User: What chemical problem does this site on a Flavobacteriaceae phage tail protein pose for a 72-residue minibinder?

Target: MSFLAKLFINRRVINVLDTNIRFYQQVNPDNFKPAALPMGGVFNLTIEADGNTDLLGLALSPDTMCEGYIRFYKRDGMTRMRDYEFFDTHIVSYQRNFEGYYGKVTTDHYVLSPGILRIGDMVLEKWWKVSDLAVKDAPAPPPEPKKKPVVKDYFITDKDGNRIEETKIGEMITLNISTQDMIGETMTINLSDPTADFMYNGMVLEDDTLKDLMVTKNMEKIKLKVVEPQPKE

Starting binder: SRIYRIQLSDDFTLTYNDGWDVTITKEEDKEDNALYIELEFENDDYRVIIELRKDLDTGKYQVLDIDLSPLD

Folding the sequences together gives this model.
Amino acid sequence: MSFLAKLFINRRVINVLDTNIRFYQQVNPDNFKPAALPMGGVFNLTIEADGNTDLLGLALSPDTMCEGYIRFYKRDGMTRMRDYEFFDTHIVSYQRNFEGYYGKVTTDHYVLSPGILRIGDMVLEKWWKVSDLAVKDAPAPPPEPKKKPVVKDYFITDKDGNRIEETKIGEMITLNISTQDMIGETMTINLSDPTADFMYNGMVLEDDTLKDLMVTKNMEKIKLKVVEPQPKE
Amino acid sequence: SRIYRIQLSDDFTLTYNDGWDVTITKEEDKEDNALYIELEFENDDYRVIIELRKDLDTGKYQVLDIDLSPLD
């Protein structure tokens, strides 16, 4: 690892020797559907071992959760570069490795399953979390009144951001979709145009339709390539 | 700056804001009858890639992967 990294947990600061911060949902290997495990998604952590058994105690207590963060430092070893904060976290595996006569450092390997992961100002939460981060340091989003999801407008722009009403074969365009109260919903947009078809991510849209588009912002921007009309029907 | 909250699947909720650039890539798999979606979130400090599968029979989403590794 080219960065200095430290684990802050249980009022301790521990040197991190190696970490794989890849967080994923466990899936059924036959069909790639989620496994029925409440603690899907884990990351691995190798730290310097010491005589303290508190982390082992957490690993042996399946109902006990912990919290902390991993801090990466800049080259000066003193200036914080990045924090990955974990809350409502189970330690789901522990192994101690004793180096032989050629190794110098006894290491502990932990597998952690966070219920809440905070990455800068992004928060990723599993269904089984118990904490409310507003109690800790950030206000929760206010409860939203019941609202009507609506697509307000959509329009196309050229590569320079100018709104256009006509397209040319071979042109890259952006479809802009303005929505209200639709974040987290899906929408289907039909782009029927007798003079052109559209390619999205290298594939010509079937029936000129962007199907089941998840809305992640109030203004979605979708890049399309204008192509020759394909034979239909 | 607005804060967004998305139920990615029955198991995962994501909260983020306008400070993240979001890129969406979709691919339909007709043999699997599913839509595979990649959400790439990027700001000055972090890059987060979330891979989803939507089952087109049930309409349910599943998180397949969340990658926190920065490009270096």
């Amino acid at each position: 690892m080219s960065f200095l990294a430290k684990l802050f947990i249980n009022r301790r600061v521990i040197n991190v020797l190696d970490t794989n911060i890849r967080f994923y949902q466990q899936v059924n290997p036959d069909n790639f559907k989620p496994a029925a495990l409440p603690m899907g998604g884990v990351f691995n952590l190798t730290i310097e071992a010491d005589g303290n058994t508190d982390l082992l105690g957490l690993a042996l207590s399946p109902d006990t959760m912990c919290e902390g963060y991993i801090r990466f430092y800049k080259r000066d070893g003193m200036t914080r570069m990045r924090d990955y904060e974990f809350f409502d976290t189970h330690i789901v595996s522990y192994q101690r490795n004793f180096e032989g006569y050629y190794g110098k450092v006894t290491t502990d390997h932990y597998v952690l399953s966070p219920g809440i992961l905070r990455i800068g100002d992004m928060v990723l939460e599993k269904w089984w979390k118990v904490s409310d981060l507003a109690v800790k340091d950030a206000p929760a989003p206010p409860p939203e009144p019941k609202k009507k999801p609506v697509v307000k407008d959509y329009f196309i722009t050229d590569k320079d951001g100018n709104r256009i009403e006509e397209t040319k074969i071979g042109e890259m365009i952006t479809l802009n979709i303005s929505t209200q109260d639709m974040i987290g919903e899906t929408m289907t947009i039909n782009l029927s145009d007798p003079t052109a078809d559209f390619m999205y991510n290298g594939m010509v849209l079937e029936d000129d339709t962007l199907k089941d588009l998840m809305v992640t912002k109030n203004m979605e921007k979708i890049k399309l390539k204008v192509v020759e009309p394909q034979p239909k029907e | 700056s607005r804060i967004y909250r998305i139920q990615l699947s029955d198991d995962f909720t994501l909260t983020y804001n306008d400070g993240w650039d979001v890129t969406i890539t979709k691919e339909e798999d007709k043999e699997d009858n599913a839509l595979y979606i990649e959400l790439e979130f990027e700001n000055d400090d972090y890059r987060v890639i979330i891979e989803l599968r939507k089952d087109l029979d049930t309409g349910k989403y599943q998180v397949l992967d969340i990658d926190l590794s920065p490009l270096d």

Reply: The site mixes strand edges, which offer backbone hydrogen bonds, with hydrophobic and charged side chains. A binder has to cover the greasy parts without stranding polar groups away from water. This one pairs strand 2 with target V123 and E125, and strand 6 with target F23. All structures and effects here are computed, and none is confirmed by experiment.

User: What does F12L+F41D do to the binder?

Reply: It is predicted to weaken binding greatly, so the starting design remains the current lead. In strand 2, F12 touches target F23, L124 and K126, whereas leucine reaches only L124. In strand 4, position 41 trades packing against target M122 for a salt bridge to target R82. Lost hydrophobic cover at either position could be responsible.

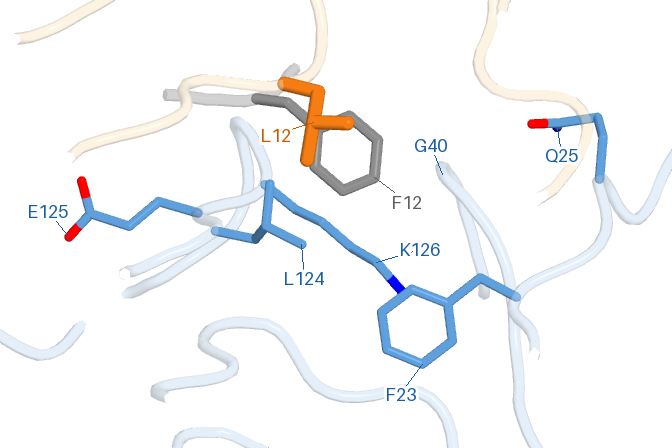
F12L near target F23, L124 and K126, with the old side chain gray, the new one orange and target residues blue. In every panel, a dashed line is a polar contact in that particular model; only those that persist from model to model count as bonds in the text.

User: And I6L?

Reply: Computed binding goes up, and this variant becomes the current lead. The strand 1 side chain stays against target I183 but shifts from target T216 to M214, while binder V22 picks up T216. Leucine's branching probably fits this surface better.

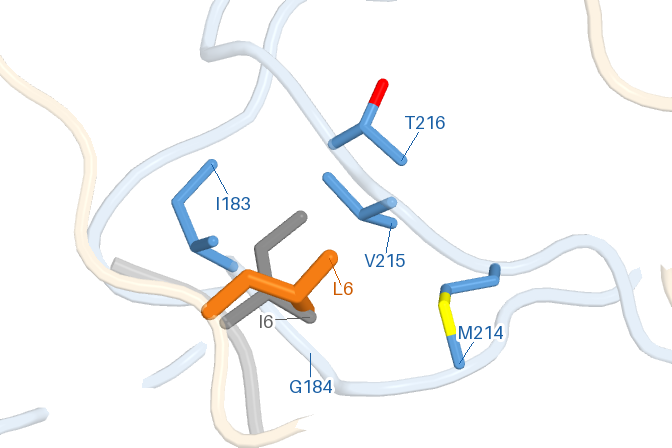
I6L beside target I183, M214 and T216.

User: What about D10E+L14M?

Reply: Computed binding drops sharply, and the pair is discarded. Loop position 10 loses only a glancing touch on target W127, and M14 in strand 2 meets target M122 and L124 as leucine does. Binder L39 loses target M214, but the contacts hardly explain so large a fall.

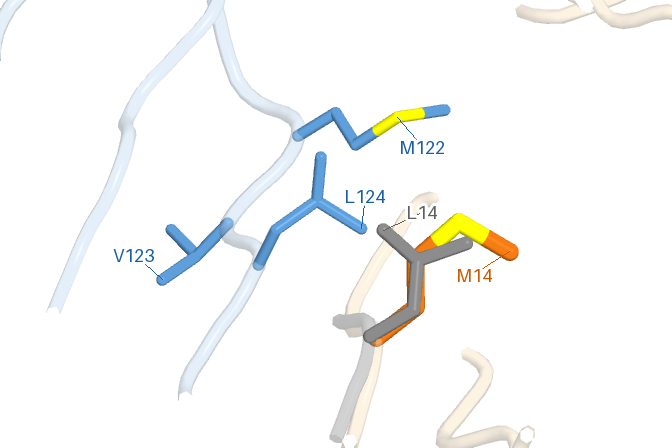
L14M beside target M122, V123 and L124.

User: How does K26Q+P70I fare?

Reply: It is predicted to strengthen binding, and both mutations carry forward. In strand 3, Q26 keeps lysine's partners, adding hydrogen bonds with target Y200 and D212 and contact with target L213. In strand 6, proline only grazes target R82 and Y84, while isoleucine rests against both, plus target F3 and F72. That aromatic patch should suit a larger hydrophobe, though either mutation may supply the gain.

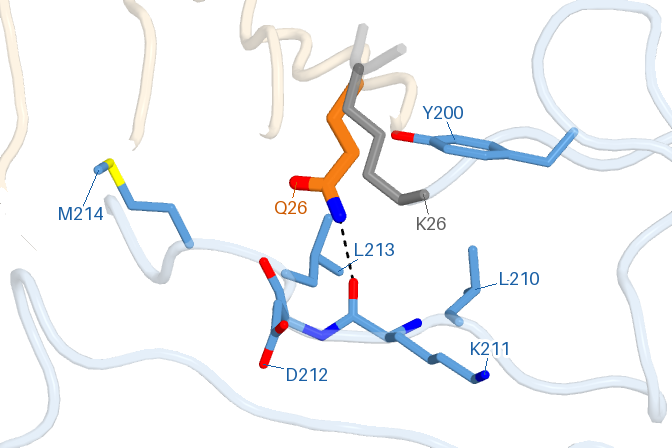
K26Q among target Y200, K211, D212 and L213.

User: What happens with D11G?

Reply: Predicted binding is about the same, so D11 stays. Glycine gives up this loop's packing against target W127 but retains the backbone hydrogen bond to it, which needs no side chain.

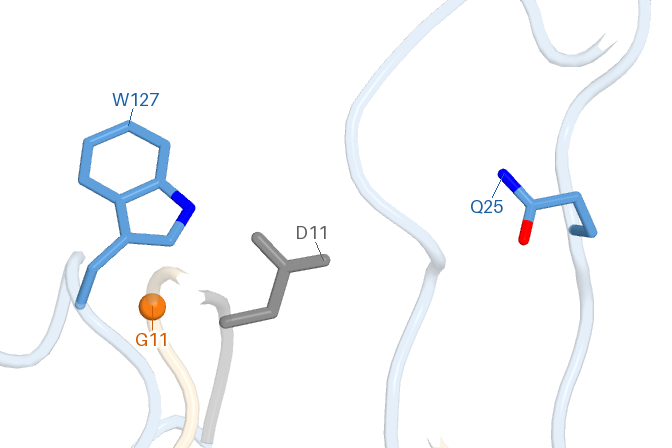
D11G with target Q25 and W127.

User: And L39I+Y46T?

Reply: Computed binding goes down steeply, and neither is kept. Y46 in strand 5 lies against target R82, Y84, I119 and G120 and hydrogen-bonds to the target's D83 backbone, while the short threonine scarcely reaches R82 and I119. That seems the likelier cause, but position 39 in strand 4 also moves from target M214 to T216.

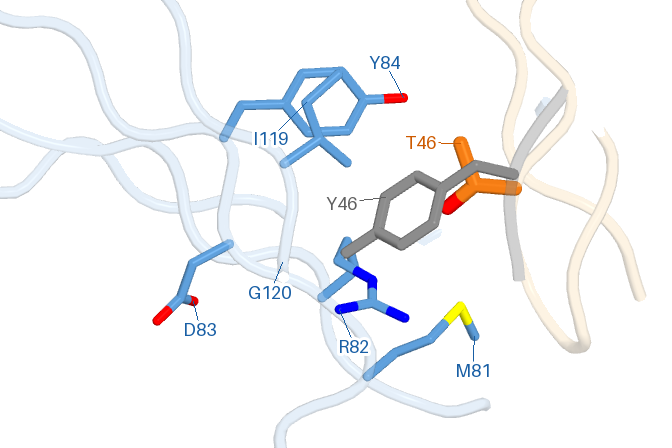
Y46T among target R82, D83, Y84 and I119.

User: What does R2N+L14K do?

Reply: It is predicted to weaken binding severely, so the current lead stands. The variant has no reliable placement, leaving its contacts unknown. Loop residue R2 merely brushes target N218, whereas L14 sits on target M122 and L124, so a charge on that greasy pair is the main suspect.

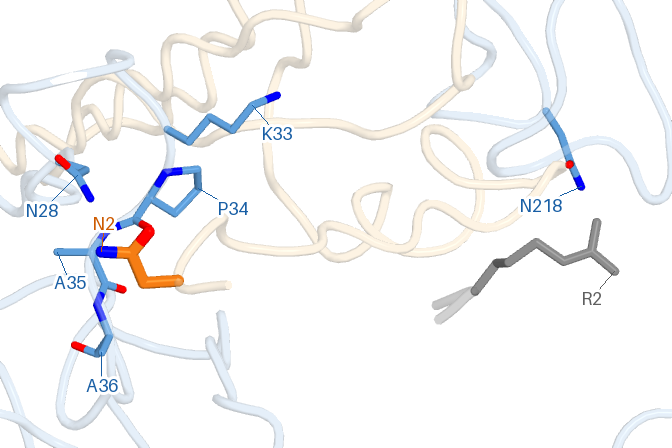
R2N, overlaid on the earlier design's pose, near target K33, P34 and N218.

User: How about Q62D?

Reply: Computed binding holds steady, and Q62 stays. This strand 6 glutamine only skims target Q25, and aspartate finds no lasting partner, so there is apparently little to lose.

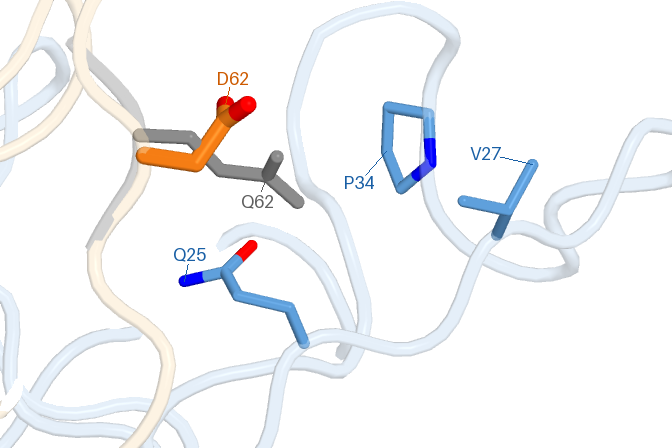
Q62D near target Q25, V27 and P34.

User: And D45L?

Reply: No real change in binding is predicted, and D45 is retained. Leucine forfeits this loop's salt bridges to target R80 and R82 but still lies against both. Exposed ion pairs compete with water, which may explain why these count for little.

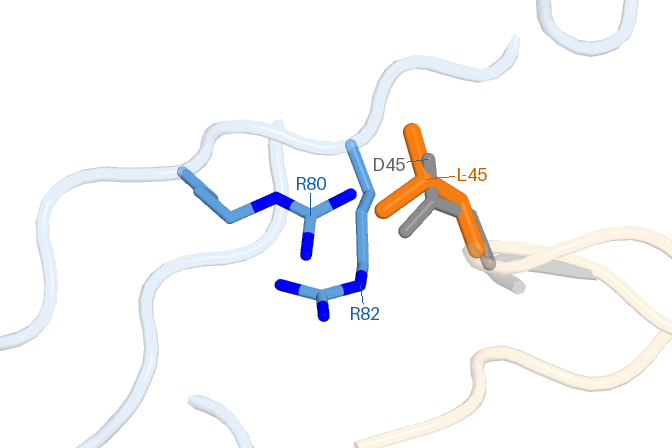
D45L beside target R80 and R82.

User: What comes of F12L+L14R?

Reply: Computed binding falls far below that of the current lead, which stays. F12 and L14 together cover target M122, L124 and K126, and the variant cannot be placed with confidence. Shrinking one and charging the other plausibly spoils strand 2's hydrophobic face.

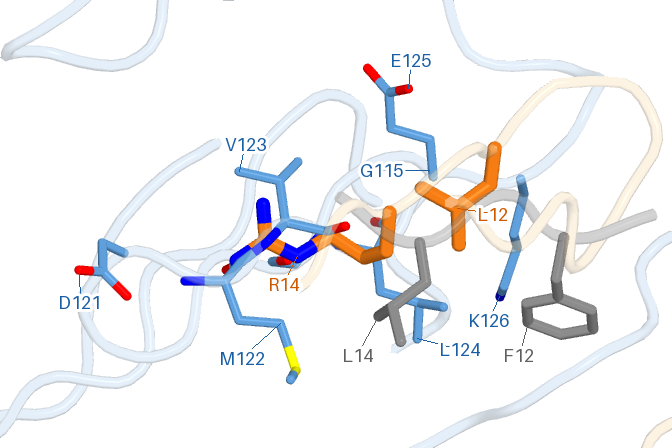
F12L+L14R, overlaid on the earlier design's pose, near target M122, L124 and K126.

User: What about L64G?

Reply: Predicted binding is essentially level, so L64 remains. This strand 6 leucine has no persistent target contact, and glycine only grazes target F23 and Q25. Binder R5 loses its salt bridge to target E125 at no evident cost.

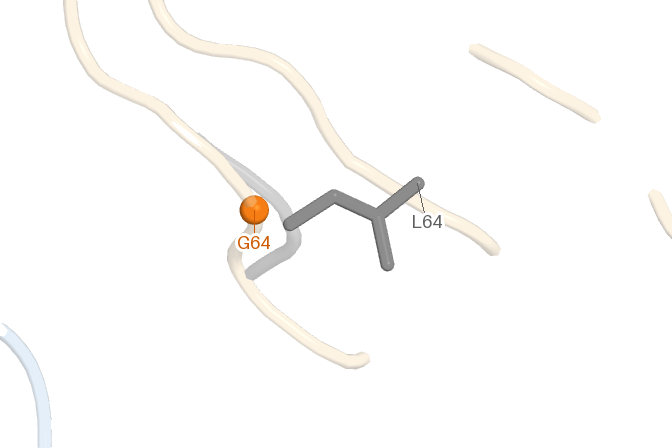
L64G, with no target residue close enough to draw.

User: And Q62S?

Reply: Computed binding hardly moves, and the mutation is left out. Serine skims target Q25 just as glutamine does, again suggesting a peripheral position.

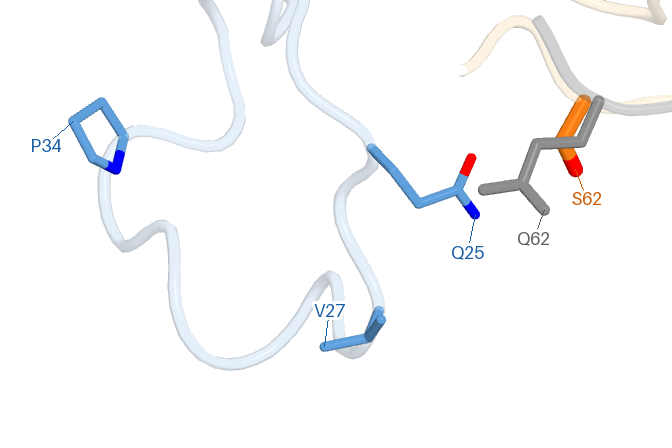
Q62S near target Q25, V27 and P34.

User: How does W20F+I66T fare?

Reply: A large weakening of binding is predicted, so both are dropped. At loop position 20, phenylalanine still touches target M122 but lacks tryptophan's ring NH and loses the hydrogen bond to target D121. In strand 6, T66 hydrogen-bonds with target F23 but gives up isoleucine's contact with target L124. Either loss could matter.

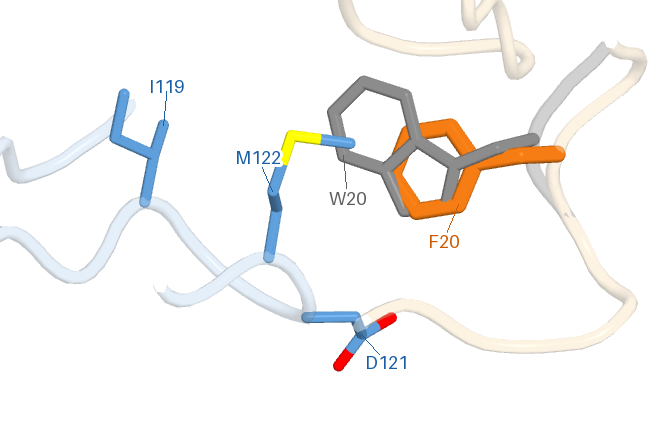
W20F beside target I119, D121 and M122.

User: What does V63W+D65Q do?

Reply: Computed binding rises, making this the current lead. In strand 6, valine has no steady partner, while tryptophan spreads over target F23, Y24, Q25 and G41. Q65 replaces a salt bridge to target R22 with simple packing. The broad ring probably helps by burying more surface, though its effect is not isolated.

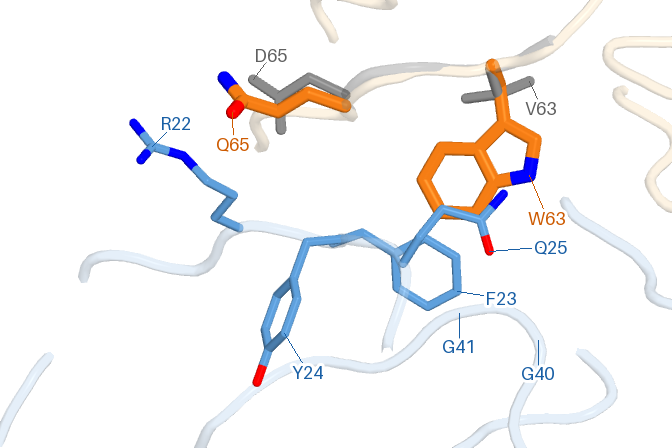
V63W+D65Q among target R22, F23, Y24, Q25 and G41.

User: And F12L+I70P?

Reply: This pair is predicted to weaken binding markedly and is not adopted. L12 keeps target L124 but loses target F23, E125 and K126, and returning to proline at 70 loses target Y84. Every variant containing F12L does badly, which suggests the ring matters, but each carries a second mutation.

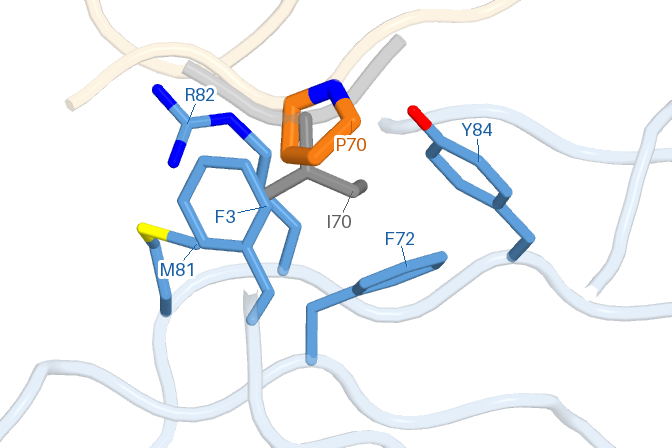
I70P among target F3, F72, R82 and Y84.

User: What about L39E?

Reply: Computed binding goes down, so L39 stays. Leucine rests on target M214 and T216, while glutamate holds neither, and binder Y4 also loses target I183, K217 and N218. A carboxylate likely prefers water to this largely nonpolar patch.

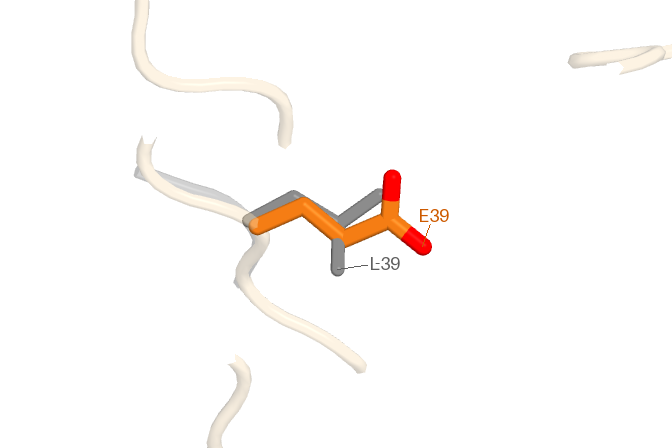
L39E, with the old binder overlaid on the new pose and no target residue close enough to draw.

User: Which design comes out best overall?

Reply: The one carrying I6L+K26Q+V63W+D65Q+P70I. It is predicted to bind far more strongly than the start, with a confidently modelled interface.

Final binder: SRIYRLQLSDDFTLTYNDGWDVTITQEEDKEDNALYIELEFENDDYRVIIELRKDLDTGKYQWLQIDLSILD

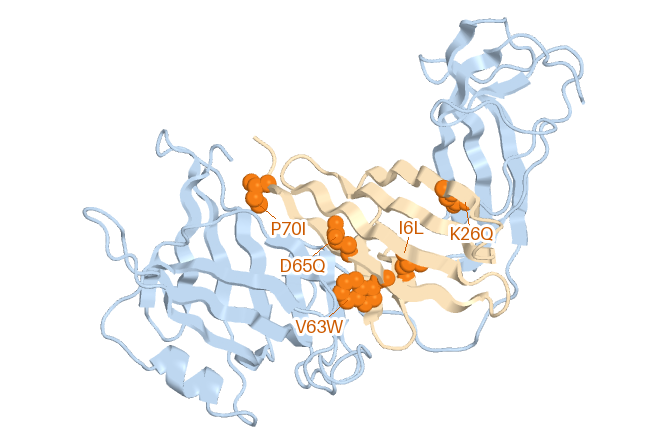
The whole final complex, with the target pale blue, the binder pale orange and side chains that differ from the start as orange spheres.

User: So what does this target want from a binder?

Reply: The predictions favor paired strands backed by hydrophobic side chains. Binder T13 and T15 pair with target E125 and V123, and binder I66 and L68 with target F23 and I21. Around them, the preferred residues are phenylalanine at 12, leucine at 14 and isoleucine at 66 over target L124, and phenylalanine at 41 against target M122. Binder W20 and Y46 offer rings that both pack and hydrogen-bond.

Leucines at 6 and 39 suit the patch around target M214, and single mutations support both. Glutamine at 26 along the target backbone, tryptophan at 63 over target F23 and isoleucine at 70 among the target's aromatics are also favored, though like most of these preferences they rest on paired mutations.

Binder positions 11, 45, 62 and 64 tolerate the changes tried, and several salt bridges look dispensable. The predictions argue against charge at 14, 39 or 41, smaller side chains at 12, 20 or 46, and a polar residue at 66.